The target was a carbonic anhydrase from Streptomyces: MQYLIDQVRVFRARAAAHTLHLAGLTQHHRPRAMLISCSDARVVPALLTAARPGDLFELRTYGGVIPPYDANTPTGESRTIEYAVNELKVADIIVCGHSHCDVVTAAMHDSLTASGITESDDDPAPLTGDVTAAGHWHVLSQLDALSNYPCVVPRLADRSLHLHAWFHEIDTGATLAHHPRASTFLPL

The starting nanobody, numbered sequentially along its chain, was: DVQLVESGGGLVQAGGSLRVSCAASGRTASPRVYGWFRQAPGKEREFVAAIMGLFDATYYADSVKGRFTISRDSAKNTVYLQMNSLKPEDTAVYYCAAGDYATYSVFFFERAWPYWGQGTQVTVSS

Co-folded model of the target and the binder:
């Protein structure tokens, strides 16, 4: 805890040294994009993108999960998305997944347990061999949920809003993007 | 409340090609994710391929990657599996599946899919 306190205490000096114009941030902010990602401590959007204060409007949740739209059950996530689209009028929303995601791993283990499949010393295949594919698909499933939001639908149709699927590899530092024409994740 | 009907199965020689189809119908909105599974005699049903509506993103089992192509026609509510360079080990009943949001993170597990077709037989002779 003390290290974090010490860094907060010197933040103003650090901001001045990096020419961050903090006074200009008191106006209405206009982010470059909304970024939706996992709360995993190894995922640091500002570090990943070199974003400065005001550049990103962030939503961070367990697994970067975007709930399906339900007008009768608004959530913190749905309200945050609606604010970004309707009030901030962002032109871009990025869903950034990551390797070694606990949510993806937990969902895979839950499915194995529910199916009655147990670990075997002689057959590791039932533990699942394609955690990366599950992670990629997880990102795409969140964008599919987002694409059905009433505030998003007309903005996709008139091309004033674009959705992006990113995947960050924690161990290599590489970031991939889904390319619809290639139907796969490729290096940015 | 989704009905899936597979067609296009049959007998084909090794090295040949075959396309199977899955027509979706029902009272609900069209499924946004489809999968193909297969079951050889005496074996468990195994994942083959999946396609998600947004981006038409696709995923394939390693055993079929490069040989099989999943695609869809949204206007016809139909999903296709184009199978090229067929091998005798591809002989199976091929099942179409459709999923919901709960399917997305665990799409390679059979139990994650709420909707299934009756299957179509594909036989690859040596």
């Amino acid at each position: 805890m003390q290290y974090l306190i010490d860094q907060v205490r010197v933040f103003r000096a650090r901001a001045a040294a990096h020419t961050l114009h903090l006074a200009g941030l008191t106006q209405h902010h206009r982010p470059r994009a909304m970024l939706i990602s996992c709360s995993d401590a190894r995922v640091v959007p500002a570090l990943l993108t070199a974003a400065r204060p005001g550049d990103l409007f962030e939503l961070r949740t367990y697994g970067g999960v975007i709930p399906p739209y339900d007008a009768n059950t608004p959530t913190g996530e749905s309200r945050t998305i609606e604010y970004a689209v309707n009030e901030l009028k962002v032109a871009d929303i990025i869903v950034c997944g990551h390797s070694h995601c606990d949510v993806v791993t937990a969902a895979m283990h839950d499915s194995l347990t529910a199916s009655g499949i147990t670990e075997s010393d002689d057959d590791p295949a039932p533990l699942t061999g394609d955690v990366t594919a599950a992670g990629h698909w997880h990102v795409l499933s969140q964008l599919d949920a987002l694409s059905n939001y009433p505030c998003v639908v007309p903005r996709l149709a008139d091309r004033s809003l674009h959705l992006h699927a990113w995947f960050h590899e924690i161990d290599t530092g590489a970031t991939l993007a889904h390319h619809p024409r290639a139907s796969t994740f490729l290096p940015l | 409340d989704v009905q899936l009907v597979e067609s296009g199965g049959g007998l084909v020689q090794a090295g040949g090609s075959l396309r199977v189809s899955c027509a979706a119908s029902g009272r609900t909105a069209s499924p946004r994710v489809y999968g193909w599974f297969r079951q050889a005699p005496g074996k468990e049903r195994e994942f083959v391929a999946a396609i998600m509506g947004l981006f038409d993103a696709t995923y394939y089992a390693d055993s079929v990657k490069g040989r099989f192509t999943i695609s869809r026609d949204s206007a016809k509510n139909t999903v296709y599996l184009q199978m090229n360079s067929l091998k005798p080990e591809d002989t199976a009943v091929y099942y179409c599946a459709a999923g919901d949001y709960a399917t997305y993170s665990v799409f390679f597990f059979e139990r994650a899919w709420p909707y299934w077709g009756q299957g179509t037989q594909v036989t690859v002779s040596s």

Everything said here about structures and binding came from computational prediction, and none of it was measured.

The first round combined F55Y in the binder's CDR2 with S105K, F108Y and R111Y in CDR3, and the model made binding far less likely. Phe55 had rested on the target's Leu140, Leu143 and His178, and Phe108 on its Met108 and Ala134, mostly greasy surroundings for a new hydroxyl. Ser105 had only grazed the surface, while Arg111 had hydrogen-bonded to the backbone of target Ala114. The variant had no reliable pose, and no one swap could be blamed.

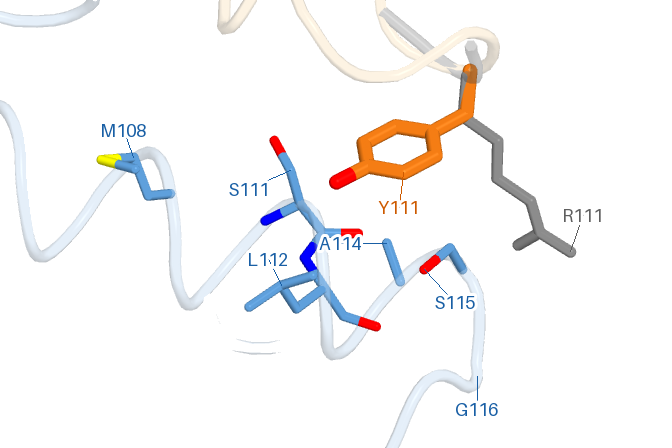
R111Y laid onto the earlier pose near target Ala114 and Ser115, with the old side chain gray, the new one orange and target residues blue. Throughout, dashed lines are the polar contacts of just the one model drawn; some don't hold up in repeat predictions, and the text doesn't count them.

Next came A57L in CDR2, which was expected to hurt. The alanine's methyl group had sat against target Leu140, and the leucine variant could not be placed with confidence. Leucine suits such a neighbor chemically, so the trouble was probably a lack of room.

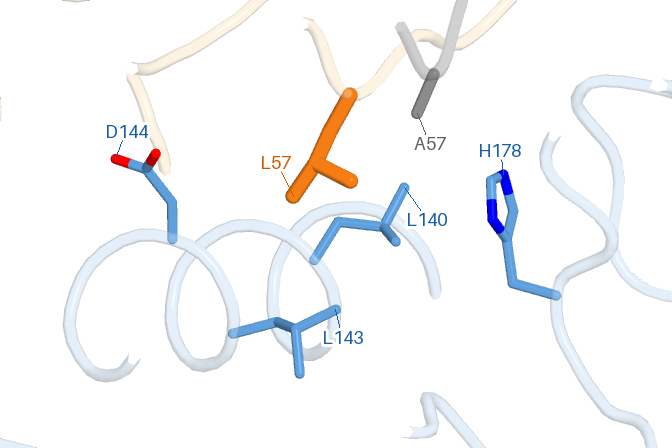
A57L beside target Leu140, Leu143 and His178.

Round three made F55H and D56R in CDR2 and F107W and F109W in CDR3. By the model, this nanobody was far less likely to bind. Position 55 became more polar, and Asp56, which had just brushed target Ser183, gave way to the opposite charge. Larger rings replaced Phe107, on target Ala133 and Trp137, and Phe109, on target Met108, Ser111 and Leu112. Without a trustworthy pose, the contacts could not say which mattered.

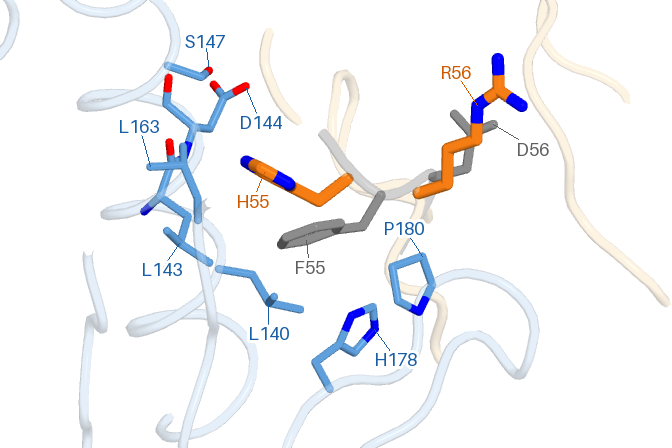
F55H and D56R near target Leu140, Leu143 and His178.

M52F, a single swap in CDR2, lowered the predicted chance of binding. Met52 had lain across Trp137, Leu140 and Ser141 on a target helix, and no convincing complex emerged with phenylalanine. Both side chains are hydrophobic, but methionine can bend to follow a surface, which may have been what this spot required.

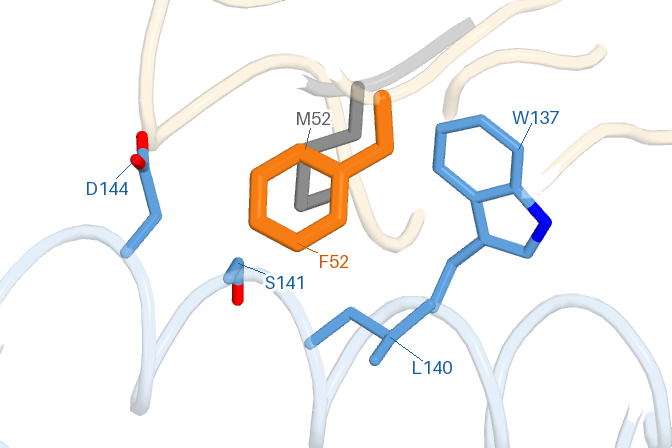
M52F with target Trp137, Leu140 and Ser141.

Two residues along, L54W was expected to hurt. The binder's Leu54 had touched Leu143, Asp144 and Ser147, farther down that helical face. An indole may have been too bulky there, although the model gave no dependable placement to check this against.

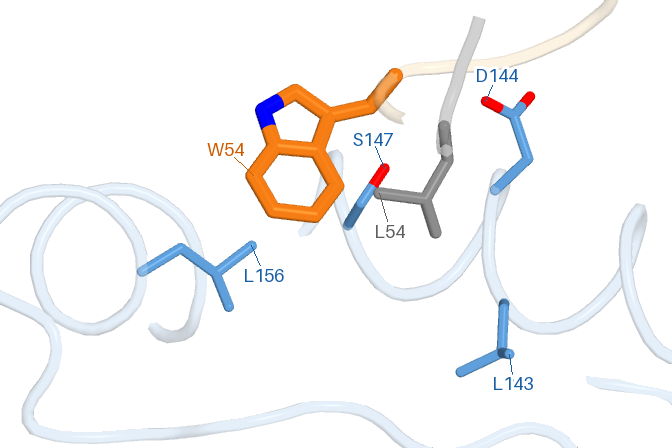
L54W near target Leu143, Asp144 and Ser147.

Round six tried R32E in CDR1, and binding became far less likely in the model. Arg32 had formed a salt bridge with target Asp144, hydrogen-bonded to its Ser147 and leaned on its Asn148. Glutamate would set one negative charge against another and has a shorter reach, a plausible reason why the variant found no settled pose.

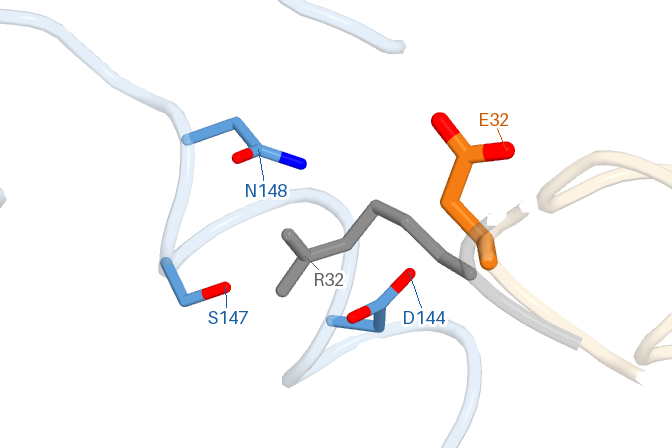
R32E laid onto the earlier pose, with target Asp144, Ser147 and Asn148.

F55Q and A57G in CDR2, together with Y101F and V106P in CDR3, were expected to hurt badly. The first pair took hydrophobic surface away from target Leu140. Tyr101 lost its hydroxyl, the likely source of a hydrogen bond to target Asn148, and proline constrained the loop where Val106 had met target Ala107 and Ser111. Any of these could have contributed, and the new arrangement remained uncertain.

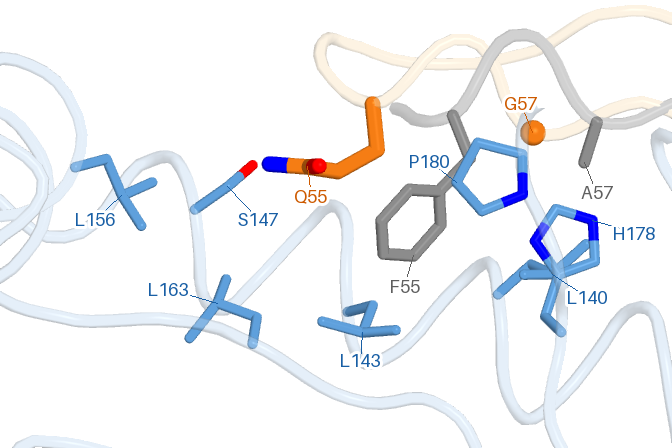
F55Q and A57G near target Leu140, Leu143 and His178.

The eighth round returned to CDR2 with M52H, which the model judged less likely to bind. As with phenylalanine, no secure pose replaced the methionine's contacts with target Trp137, Leu140 and Ser141. A polar ring and a nonpolar one had now both fared poorly, suggesting that shape and flexibility counted here.

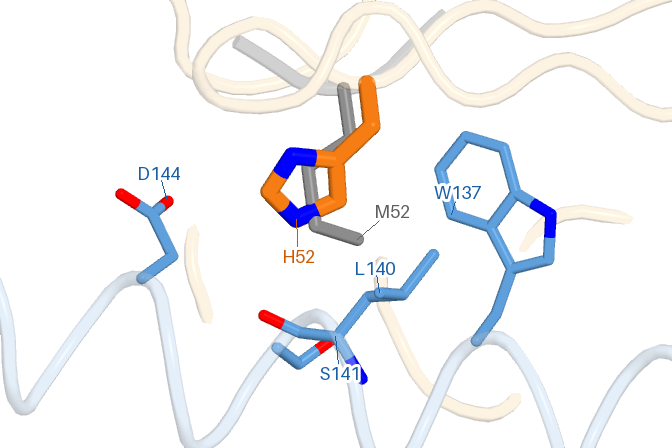
M52H beside target Trp137, Leu140 and Ser141.

Round nine spread V33A, A57G, S105L and F107M over all three CDRs, and the predicted likelihood of binding fell sharply. The binder's Val33 and Phe107 had both pressed on target Trp137, with Ser105 at its fringe and Ala57 on nearby target Leu140. Trimming some side chains while enlarging another may have spoiled the fit around the indole, but there was no credible pose to confirm it.

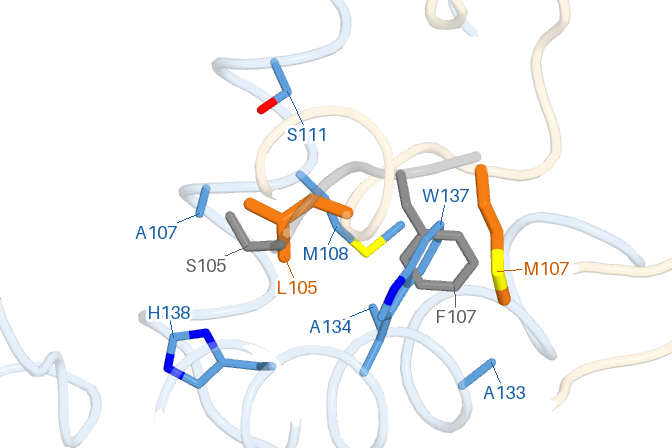
S105L and F107M with target Ala107, Ala134 and Trp137.

With the starting design still the incumbent, R111H in CDR3 was expected to help, and it was carried forward. Histidine kept the contact with target Ala114 and traded arginine's hydrogen bond to that residue's backbone for one to target Ser115. A compact polar ring perhaps suited these small residues better than a long charged chain. Elsewhere, Tyr101 reached target Asp144, while Leu54 left target Ser147, Tyr59 left target His136, and the Tyr104 backbone lost its bond to target Trp137, so the contacts did not fully explain the gain.

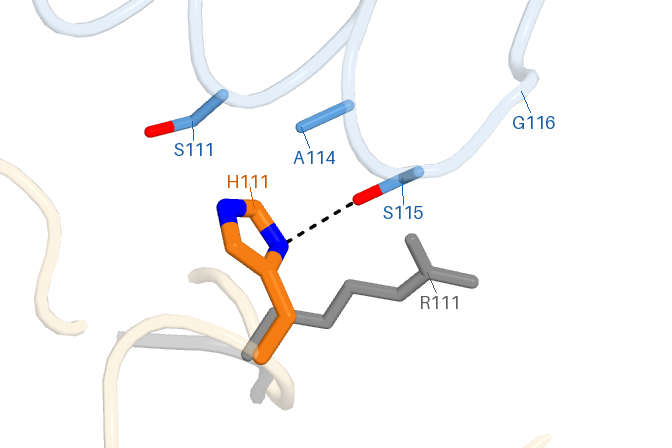
R111H near target Ser111, Ala114 and Ser115.

F109Y, in the same loop, made binding more likely by the model and joined R111H in the incumbent. The ring still lay on the target's Met108, Ser111 and Leu112, and now also reached its loop residue Gly129, hydrogen-bonding to the backbone. The hydroxyl seemed to add a polar anchor without sacrificing the packing. The backbone of binder Thr58 also gained a hydrogen bond to target Ser183.

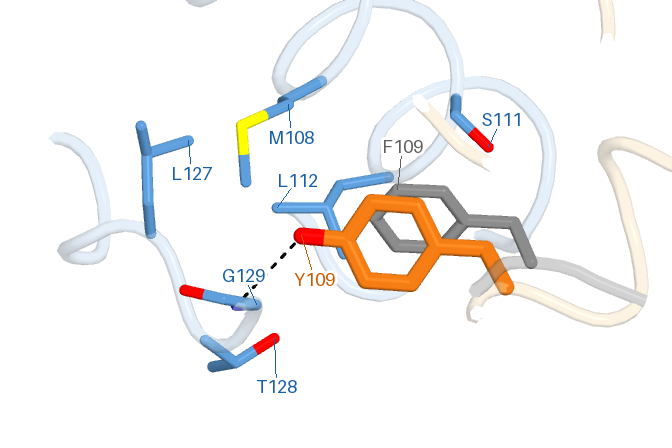
F109Y with target Met108, Leu112 and Gly129.

Round twelve brought R32N, L54K, V106W and H111L, across the three CDRs, and was expected to hurt a great deal. It removed the salt bridge to target Asp144 and put a charge where Leu54 had touched target Leu143. It also introduced a large ring where Val106 had met target Ala107, Met108 and Ser111, and took the histidine away from target Ala114 and Ser115. The variant could not be docked convincingly, and the effects were inseparable.

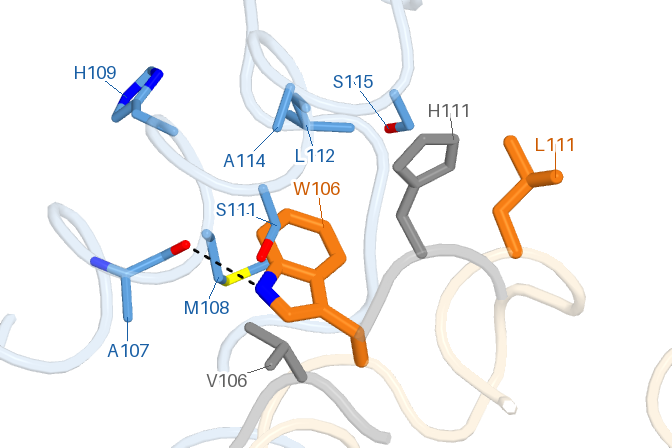
V106W and H111L near target Ala107, Met108, Ser111 and Ala114.

F55G in CDR2, with Y104S, S105N and H111S in CDR3, left a design that the model found far less likely to bind. In the incumbent, Phe55 had touched target His178 and Pro180, while Tyr104 had lain on target Ser141 and hydrogen-bonded to its Asp144. Ser105 had met target His138, and His111 target Ala114 and Ser115. Losing these rings presumably stripped away much of the packing, and no clear pose remained.

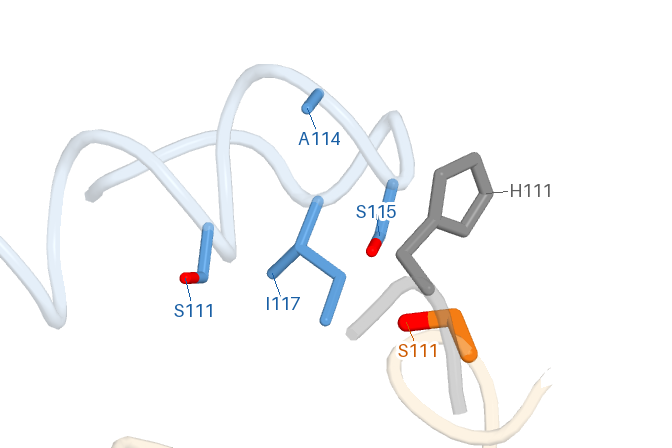
H111S beside target Ser111, Ala114 and Ser115.

V33I in CDR1 was expected to make little difference, and the incumbent kept its valine. Both side chains rested on target Trp137, so the extra carbon appeared to be tolerated without finding a new partner. The hydrogen bonds from binder Thr58 and Tyr109 to target Ser183 and Gly129 disappeared with little net effect, a caution against making too much of either.

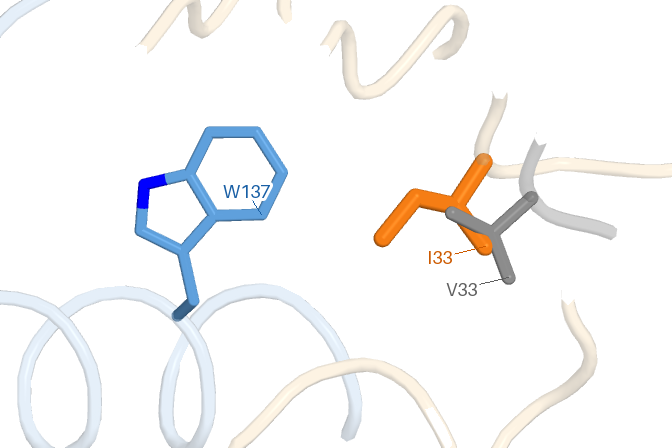
V33I with target Trp137.

Round fifteen combined G53W in CDR2 with G99V, T103S and Y104L in CDR3. The model rated this design far more likely to bind, and it became the incumbent. The pose shifted: whereas Tyr104 had engaged the target's polar Ser141 and Asp144, Leu104 settled among its Val104, Ala107, Ala134 and His138, a largely hydrophobic helical patch well suited to an aliphatic side chain. Thr103 had made no lasting contact, but the Ser103 backbone hydrogen-bonded to target Trp137.

Binder positions 53 and 99 had no consistent target contact before or after, though they might have reshaped the loops. Met52, Phe55 and Ala57 gained contacts with target Ser141, Asp144 and Trp137, respectively, while Leu54, Phe55 and Thr58 parted from target Leu143, Pro180 and Ser183. The leucine was an attractive explanation, but no variant separated it from the other swaps.

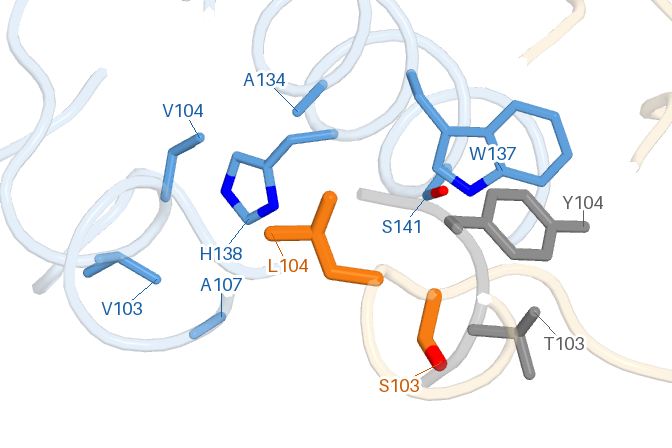
Y104L and T103S with target Val104, Ala107, Ala134, Trp137 and His138.

S103M in CDR3 was expected to hurt, so the serine stayed. Methionine found no stable partner, and the backbone hydrogen bond to target Trp137 passed to binder Ala102, which left target Asp144. Binder Leu104 lost the target's Val104 and His138 and touched its Trp137 instead. The longer side chain apparently rearranged the loop and drew the leucine partly out of its seat.

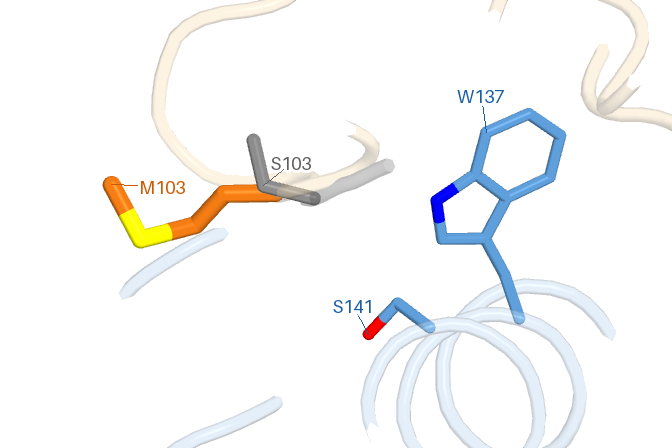
S103M near target Trp137 and Ser141.

Round seventeen tried F55G alone in CDR2, and the modelled chance of binding dropped steeply. In the shifted pose, the ring had covered the target's helical Leu140, Leu143 and Asp144 and its strand residue His178. Glycine left nothing to span that surface and may have loosened the loop as well. No reliable complex was predicted, which argued that Phe55 was an anchor.

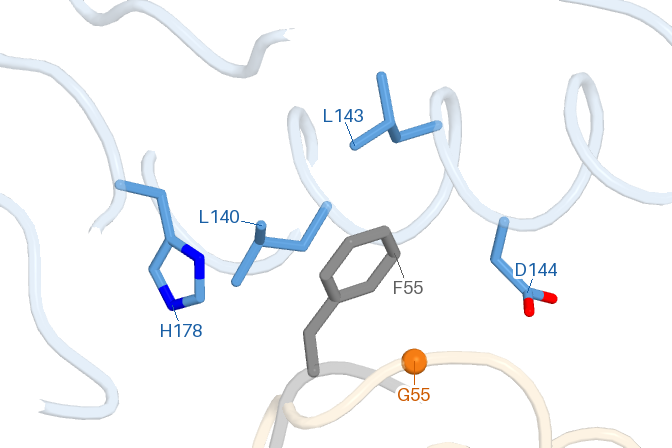
F55G with target Leu140, Leu143, Asp144 and His178.

L54I in CDR2, with V99I, F107N and A112D in CDR3, was expected to hurt severely and was not kept. Binder position 54 only skimmed the target either way, and positions 99 and 112 had no persistent contact. Phe107 had lain on target Ala134 and Trp137, whereas Asn107 hydrogen-bonded to the backbone of target Ala107. Binder Leu104 meanwhile exchanged the target's Val104 and Ala107 for its Val65. New polar contacts may have been poor compensation for aromatic packing, although F107N was never tested alone.

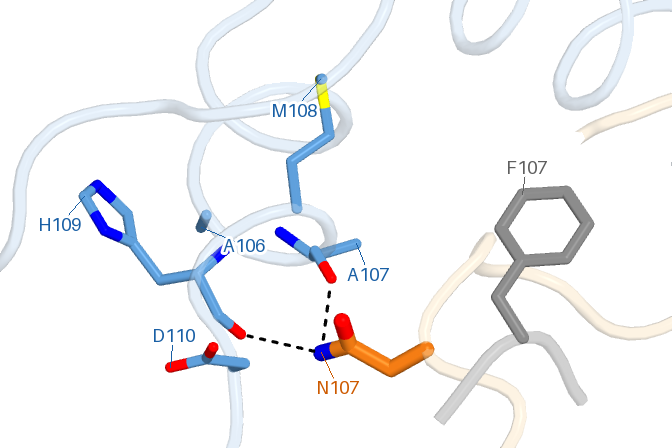
F107N, with the old binder laid onto the new pose, near target Ala107, Met108 and Asp110.

The best design overall came from round fifteen and carried G53W, G99V, T103S, Y104L, F109Y and R111H. By the model it was far more likely to bind than the starting nanobody, and its interface was predicted with confidence.

Its sequence was: DVQLVESGGGLVQAGGSLRVSCAASGRTASPRVYGWFRQAPGKEREFVAAIMWLFDATYYADSVKGRFTISRDSAKNTVYLQMNSLKPEDTAVYYCAAVDYASLSVFFYEHAWPYWGQGTQVTVSS

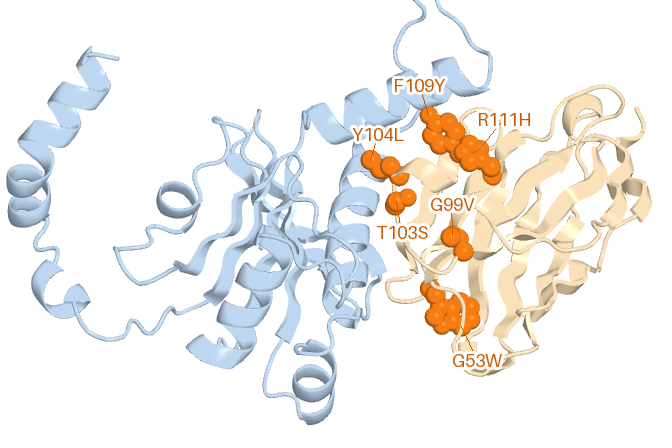
The whole final complex, with the target pale blue, the binder pale orange and side chains that differ from the start as orange spheres.

The predictions favored a binder that surrounded target Trp137 with hydrophobic side chains, here Val33, Ala50, Met52, Ala57, Val106 and Phe107. Within that group, position 33 accepted valine or isoleucine, 52 preferred flexible methionine to the rings tried, and 57 preferred alanine to leucine. Beside it, they favored Phe55 spanning target Leu140, Leu143 and His178, and a positive Arg32 paired with target Asp144. The binder's framework added a salt bridge from Lys65 to target Asp130, which no swap tested.

In CDR3, the favored arrangement had a small residue at 103 and Leu104 in the patch around target Ala107 and Ala134. Tyr109 and His111 were each predicted to help when introduced, though in the final pose the tyrosine had moved to target Ala114 and the histidine was no longer among the contacts. The clearest things to avoid were a negative charge at binder position 32, loss of the side chain at 55, and added bulk at 52, 54, 57 or 103.